# Editing an antibody Fv against a BolA family regulator

The target is a bacterial BolA family transcriptional regulator.

Target sequence: MNLDNKIKSRLSKVMDIDYLSINNDTDKHVNHKNYDGGGHIELEIVSSAFEGLSILDQHKLVYKALEGMIKKEIHALAIKTTSTSDWKKE

Starting Fv, numbered sequentially along each chain: VH: QVQLVQSGAEVKKPGSSVKVSCKASGGNFEEFAISWVRQAPGQGLEYLGYIIVFVGDANYNEKFKGRVTITADKSTSTAYMELSSLRSEDTAVYYCARSLIDLSSPGGDLDVWGQGTMVTVSS VL: DVVMTQSPLSLPVTLGQPASISCRSSQSVNPNSFANTLNWFQQRPGQSPRRLIYKISNRGSGVPDRFSGSGSGTDFTLKISRVEAEDVGVYYCMQSYFDSYTFGQGTKLEIK

In silico complex, binder last:
Amino acid sequence: MNLDNKIKSRLSKVMDIDYLSINNDTDKHVNHKNYDGGGHIELEIVSSAFEGLSILDQHKLVYKALEGMIKKEIHALAIKTTSTSDWKKE
Amino acid sequence: QVQLVQSGAEVKKPGSSVKVSCKASGGNFEEFAISWVRQAPGQGLEYLGYIIVFVGDANYNEKFKGRVTITADKSTSTAYMELSSLRSEDTAVYYCARSLIDLSSPGGDLDVWGQGTMVTVSS
Amino acid sequence: DVVMTQSPLSLPVTLGQPASISCRSSQSVNPNSFANTLNWFQQRPGQSPRRLIYKISNRGSGVPDRFSGSGSGTDFTLKISRVEAEDVGVYYCMQSYFDSYTFGQGTKLEIK
């Protein structure tokens, strides 16, 4: 299972996903000799599971879903979360 | 009103290690990322790394990987930075700083700073 | 590592006049990234640094509205619309986009 599909599978276990963008941003790896292809991931998620949650609690939910992948397949993680209701207002 | 209070000045010999503490008061420590930045005398700022407290994940600038260790103790609301194999060029003021968690820019916002800890490395 | 180059390094300014500090990165930041961050800090003599601007253009809490940040790609700017005596100090940009965060070398603002 590739990294993107694994991330999506993990997130889907704890939330409904209305939008998901996964970017393994190699631009962030400026000429590092030890780069092994592990992800510095930019992750944008829209979910109704975020309704009524603080930004911190939204991000905790994402980290919980990806537990066991952090510092393994995911070397660093940047997250943008939006509730479904806030997204529809845009 | 979040405050960061750091441990006192240290004088160290080359080849030794130093561990600087950064105690937070106010706010919810689990909501913080704690960053470490240093400043050699008369020089600019240099970023060492950060820790996301609620996860315990540390991220290090490439220059310092292998020599720096950043940890956090939730029970005491204290972050630590340990720098090993000290050299004279490690003489600097070491600052801790907090970002309130919005993980779109981990360790970048640095909105509260500690008072700094002078570490002098001399033989 | 990405080099952040500030210009000028020394900035004498007459009280009440505008000031502008440039920060240029050696690599372009992806304009479509939501993690696109460039930050500005002020360090007054003998003090810890203080956050001025985060995420390119957002003023920190308690930062006067005479400070503004802008830019994209490789070119970023901090502006002070009317310099006050309390603005004396060293100003640093810092990129927090690439995996090793780096500061510019600093710009010393002085009242002439």

Nothing here is measured in a lab: every structure and every effect is a computational prediction.

## The aromatic side chains of CDR-H2 and CDR-L1

Step 1 makes VH F54H/D57S, and predicted affinity is lower than for the starting design. VH Phe54, in CDR-H2, lies against Leu56, Lys60 and Tyr63 on one face of a target helix, while VH Asp57 rests on target Lys71. Histidine is more polar than phenylalanine and serine gives up a charge beside a lysine, so either could cost something. The variant cannot be placed reliably, which leaves both ideas as inferences. The starting Fv remains the best design so far.

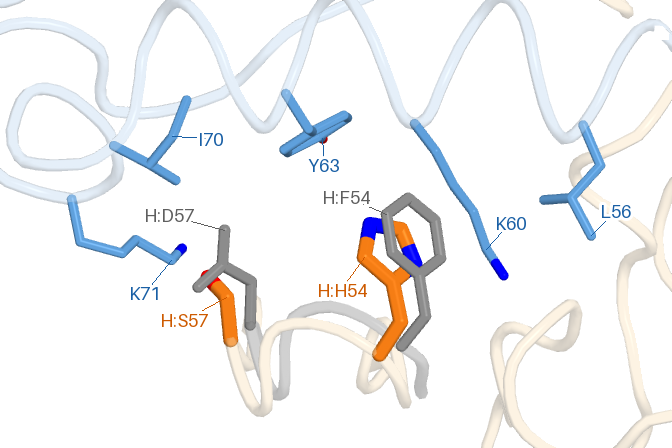
VH F54H/D57S laid onto the earlier pose, with old side chains in gray, new ones in orange, and target Leu56, Lys60, Tyr63 and Lys71 in blue. Throughout, dashed lines are the polar contacts of just the one model drawn; some don't hold up in repeat predictions, and the text doesn't count them.

In step 2, VL F34P/Y101Q gives a much poorer predicted binder and is dropped. VL Phe34, in CDR-L1, spans two target strands, touching Glu42 and Leu43 on one and Ala78, Ile79 and Lys80 on the other. VL Tyr101 has no consistent target contact. No dependable complex emerges, but proline would probably cover less of this surface and constrain the loop.

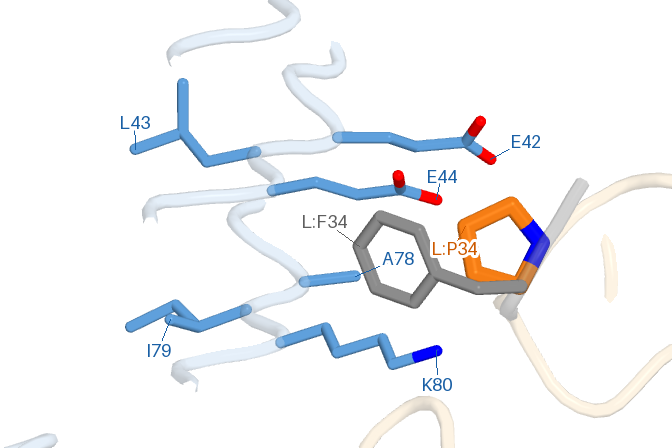
VL F34P beside target Glu42, Leu43, Ala78, Ile79 and Lys80.

Step 3 tries VH I52L/F54P, and predicted affinity decreases sharply. VH Ile52 only grazes target Tyr63, so my suspicion falls on removing the VH Phe54 ring from the helix. The edits come together and the new binding mode is uncertain, so leucine may share the blame. Neither is kept.

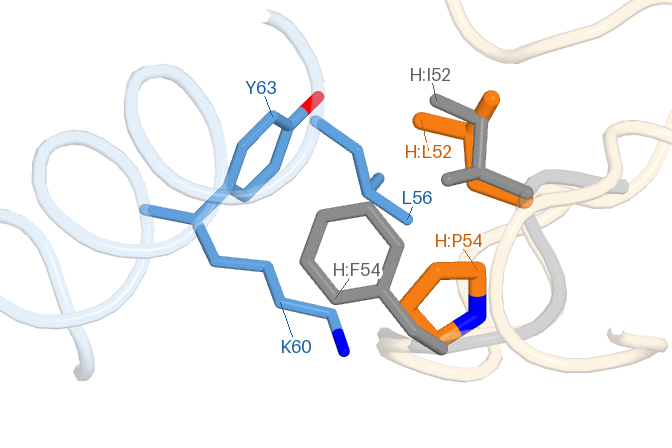
VH I52L/F54P superposed on the earlier pose, with target Leu56, Lys60 and Tyr63.

## Polar contacts and packing around the VL loops

The step 4 pair, VH N59D with VL Y97T, is predicted to be deleterious. VH Asn59 just brushes target Lys71, whereas VL Tyr97, in CDR-L3, hydrogen bonds to target Asp25 and leans on Lys28. Threonine keeps a hydroxyl but is probably too short to put it in the same place, though there is no trustworthy pose to check. The starting design stands.

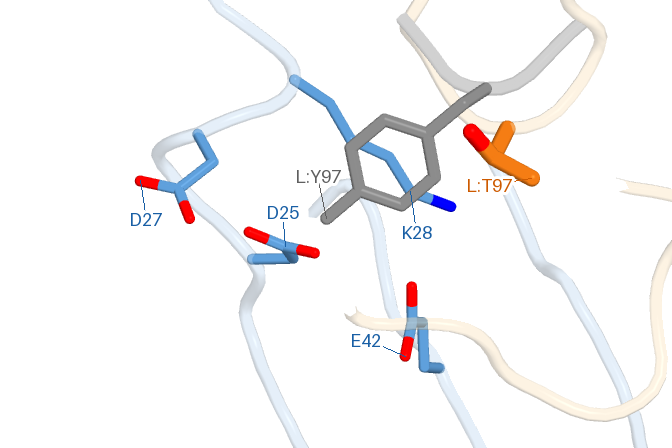
VL Y97T overlaid on the earlier pose, near target Asp25, Asp27, Lys28 and Glu42.

Step 5 combines VH I101T with VL S33R, and predicted affinity is lower. VH Ile101 makes a hydrophobic contact with target Leu56, and VL Ser33 hydrogen bonds to target Glu42. Arginine could in principle pair with that glutamate, but it may be too bulky here, and threonine offers the leucine less nonpolar surface. The variant's own contacts are unresolved, and it is set aside.

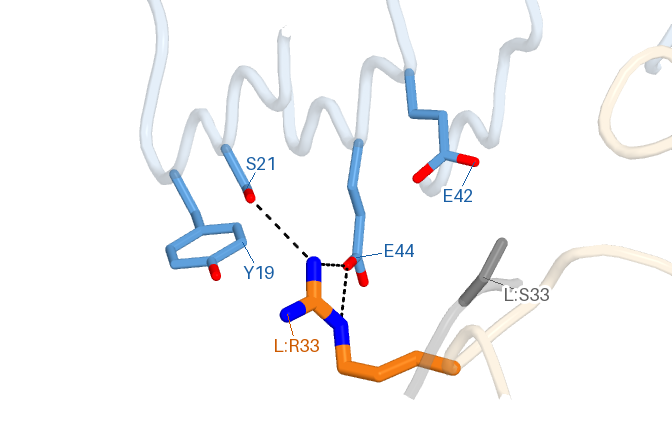
VL S33R with target Tyr19, Ser21, Glu42 and Glu44.

In step 6, VH S104G with VL F34N is predicted to destabilize the complex. VH Ser104 hydrogen bonds to target Ile79 backbone to backbone, which glycine could still do, although with more flexibility. Asparagine seems a poor substitute for the broad VL Phe34 ring on the strands. The prediction settles on no clear arrangement, and both edits are discarded.

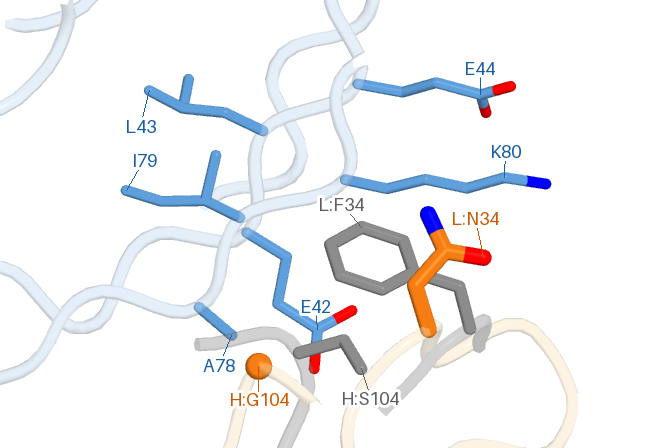
VL F34N and VH S104G, with target Glu42, Leu43, Ala78, Ile79 and Lys80.

Step 7 introduces VL F34H/D99L, and predicted affinity is far lower. VL Asp99 only skims target Lys28, His29 and His40, so the larger contact at stake belongs to VL Phe34. A smaller, polar ring may not suit its patch, but without a reliable pose I cannot exclude an effect of leucine on CDR-L3. The best design so far is still the original.

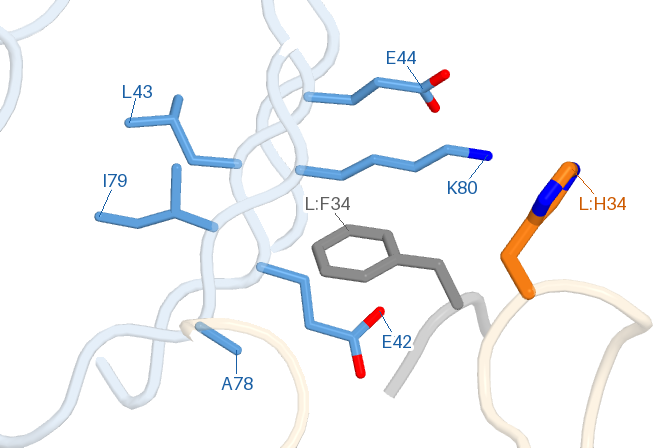
VL F34H placed on the earlier pose, against target Glu42, Leu43, Ala78, Ile79 and Lys80.

## CDR-H3 between helix and strand

Step 8 makes VH L103E/S104V, and predicted affinity increases. Beforehand, VH Leu103 touches target His59, Tyr63 and Ile79, and both edited residues hydrogen bond through their backbones to that of Ile79. Afterwards those contacts are gone: VH Glu103 lies against target Lys80, and VH Val104 has no steady partner. Elsewhere, VH Glu30 gains packing against target Leu56, and VH Ile101 against target His59.

Glutamate near lysine is electrostatically reasonable, although the modelled contact is packing and not a salt bridge. My reading is that the loop trades its hold on the strand for a better overall fit. Both edits are carried forward, with neither credited alone.

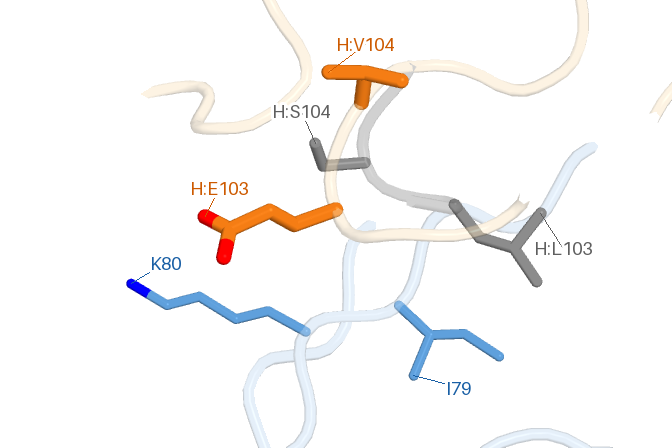
VH L103E/S104V with the old binder laid onto the new pose, beside target Ile79 and Lys80.

## CDR-H2 on the helix and CDR-L1 on the strands

Built on that design, step 9 adds VH F54E and VL F34H and yields a much poorer predicted binder. VH Phe54 at this point contacts target Leu56, His59, Lys60 and Tyr63, and VL Phe34 still bridges the strands. The variant has no convincing placement, plausibly because both patches lose a hydrophobic ring at once. The edits are not retained.

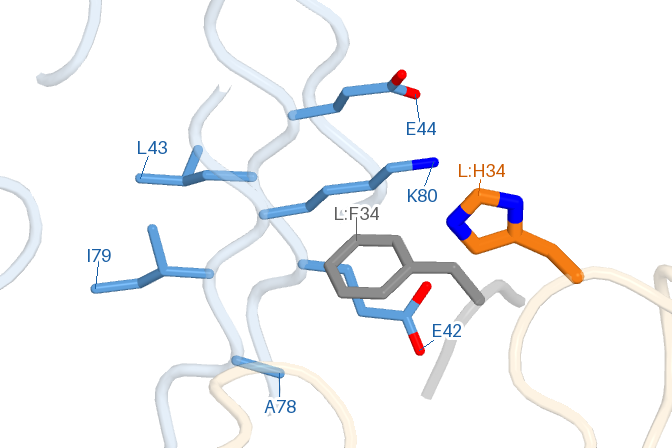
VL F34H superposed on the preceding design's pose, with target Glu42, Leu43, Ala78, Ile79 and Lys80.

With VL Q27D/S33E in step 10, predicted affinity decreases steeply. VL position 27 has only a glancing contact with target His29, before and after. VL Glu33 exchanges the serine's hydrogen bond to target Glu42 for a salt bridge with target Lys80. The Fv also moves, so VH Glu30 loses target Leu56 and VH Phe54 loses both Leu56 and His59. The new salt bridge apparently cannot pay for packing lost on the helix, and the pair is rejected.

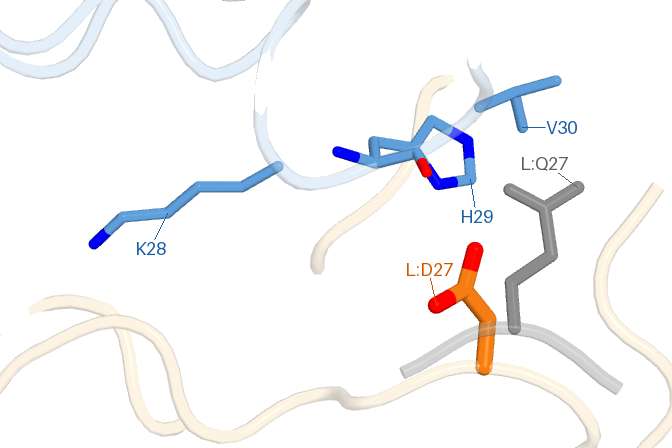
VL Q27D near target Lys28, His29 and Val30.

Step 11, VH F54D with VL F34Y, is predicted to be strongly deleterious. Aspartate puts a short, charged group where a ring covered the target helix, while tyrosine merely adds a hydroxyl to the ring on the strands. Aspartate looks the likelier cause, but the structure is too uncertain to show that tyrosine is tolerated. The step 8 design remains the best design so far.

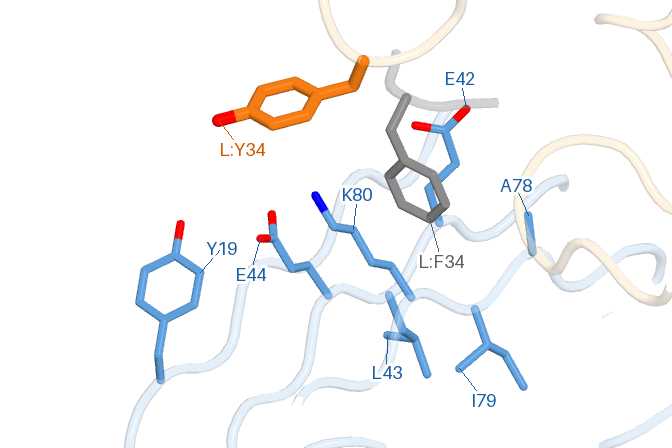
VL F34Y overlaid on the earlier pose, with target Tyr19, Glu42, Ala78, Ile79 and Lys80.

## CDR-L3 and its neighbouring loops

Step 12 pairs VH S105G with VL Y101F, and the result is a better predicted binder. Neither position holds a steady target contact before or after. The gains appear elsewhere: framework residue VH Glu62 hydrogen bonds to target Asn34, and VL Phe98 settles against target His40 and Ile41. Local contacts do not explain this, though a more flexible CDR-H3 or the loss of the tyrosine hydroxyl might let the loops seat differently. Both edits join the best design so far.

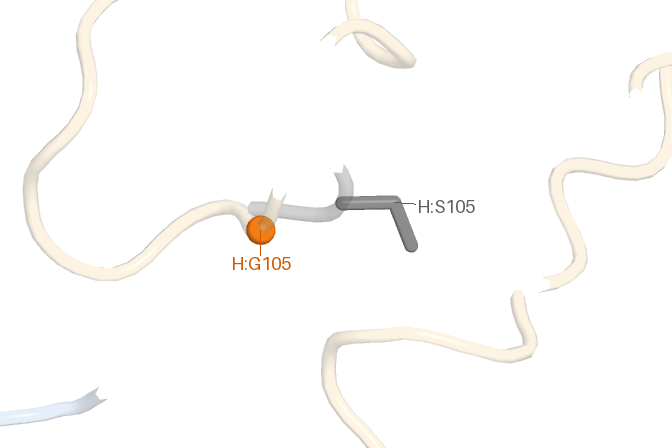
VH S105G, with no target residue close enough to be drawn.

In step 13, VL S33D/F98T is predicted to destabilize the complex greatly. VL Phe98 sits against target His40, Ile41, Glu42 and Ala76, more surface than threonine is likely to cover. Aspartate also replaces the VL Ser33 hydroxyl that bonds to target Glu42. Since variants with arginine and glutamate there fare badly too, a small neutral donor may fit better than either charge. This variant has no well-defined pose and is left behind.

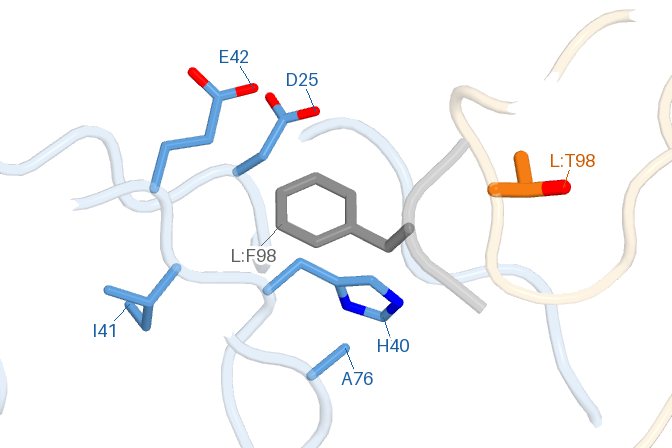
VL F98T laid onto the earlier pose, among target Asp25, His40, Ile41, Glu42 and Ala76.

Step 14 tests VH P106T with VL Y97K, and predicted affinity is lower. VH Pro106 touches target Ala78, a contact threonine does not maintain. VL Tyr97 hydrogen bonds to target Asp25 and lies against Asp25, His29 and His40, whereas lysine makes a salt bridge to Asp25 and a backbone hydrogen bond to His40.

The pose shifts, bringing VL Asn32 onto target Asn23, Asp25 and Glu42. In exchange, VH Glu62, VH Glu103 and VL Ser33 lose their contacts with target Asn34, Lys80 and Glu42, respectively. The new contacts seem not to repay the losses, and the edits are dropped.

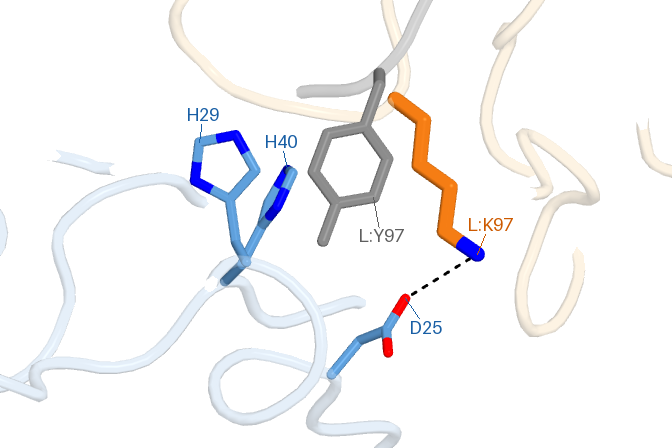
VL Y97K with target Asp25, His29 and His40.

For step 15, VH E103D with VL Y97Q, predicted affinity decreases. VH Asp103 no longer contacts target Lys80, perhaps because it is one methylene shorter. VL Gln97 makes a backbone hydrogen bond to target His40 but lacks the tyrosine's packing and its bond to Asp25. VL Phe98 swaps target Ile41 and Ala76 for Asp25 and Asp27. VH Asn59 gains a hydrogen bond to the backbone of target His75, while VH Glu62 loses its bond to target Asn34. Either edit could be responsible, and neither is kept.

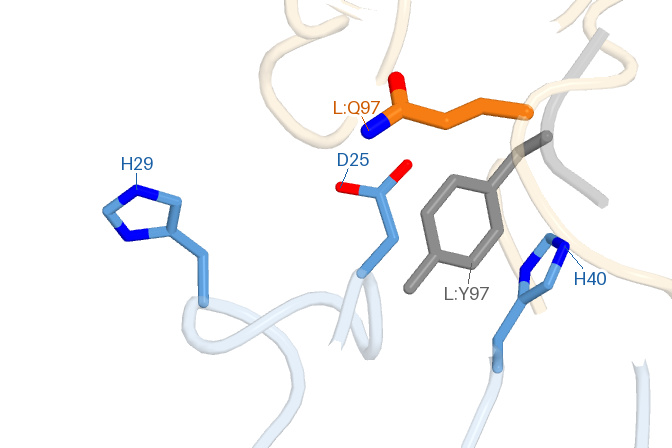
VL Y97Q beside target Asp25, His29 and His40.

## The whole interface

The best design overall comes from step 12 and carries VH L103E/S104V/S105G and VL Y101F. It is a far better predicted binder than the starting Fv, and its interface is modelled with moderate confidence.

Final design: VH: QVQLVQSGAEVKKPGSSVKVSCKASGGNFEEFAISWVRQAPGQGLEYLGYIIVFVGDANYNEKFKGRVTITADKSTSTAYMELSSLRSEDTAVYYCARSLIDEVGPGGDLDVWGQGTMVTVSS VL: DVVMTQSPLSLPVTLGQPASISCRSSQSVNPNSFANTLNWFQQRPGQSPRRLIYKISNRGSGVPDRFSGSGSGTDFTLKISRVEAEDVGVYYCMQSYFDSFTFGQGTKLEIK

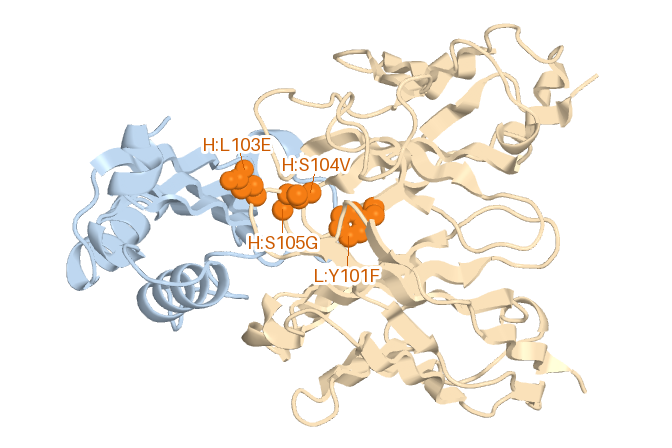
The final complex, with the target in pale blue, the binder in pale orange and the side chains that differ from the start as orange spheres.

The predictions favor aromatic side chains on three parts of this target. VH Phe54 covers the helix at target Leu56, His59, Lys60 and Tyr63, supported by the nonpolar VH Val55 and VH Ile101. VL Phe34 covers the strands at target Glu42 and Ala78 to Lys80. VL Tyr97 and VL Phe98 gather around target His40, with the tyrosine also hydrogen bonding to target Asp25.

Around these rings, the favored design has a small hydrogen bond donor at VL 33 facing target Glu42, a glutamate at VH 30 paired with target Lys60, and a glutamate at VH 103 reaching target Lys80. Its predicted gains come from editing CDR-H3 and VL 101 while leaving the contacting rings in place.

Because every edit comes in a pair, preferences at single positions remain inferences. With that caution, the predictions argue against polar residues or proline at VH 54 and VL 34, either charge at VL 33, losing the rings at VL 97 and VL 98, and adding a salt bridge at the expense of contacts elsewhere.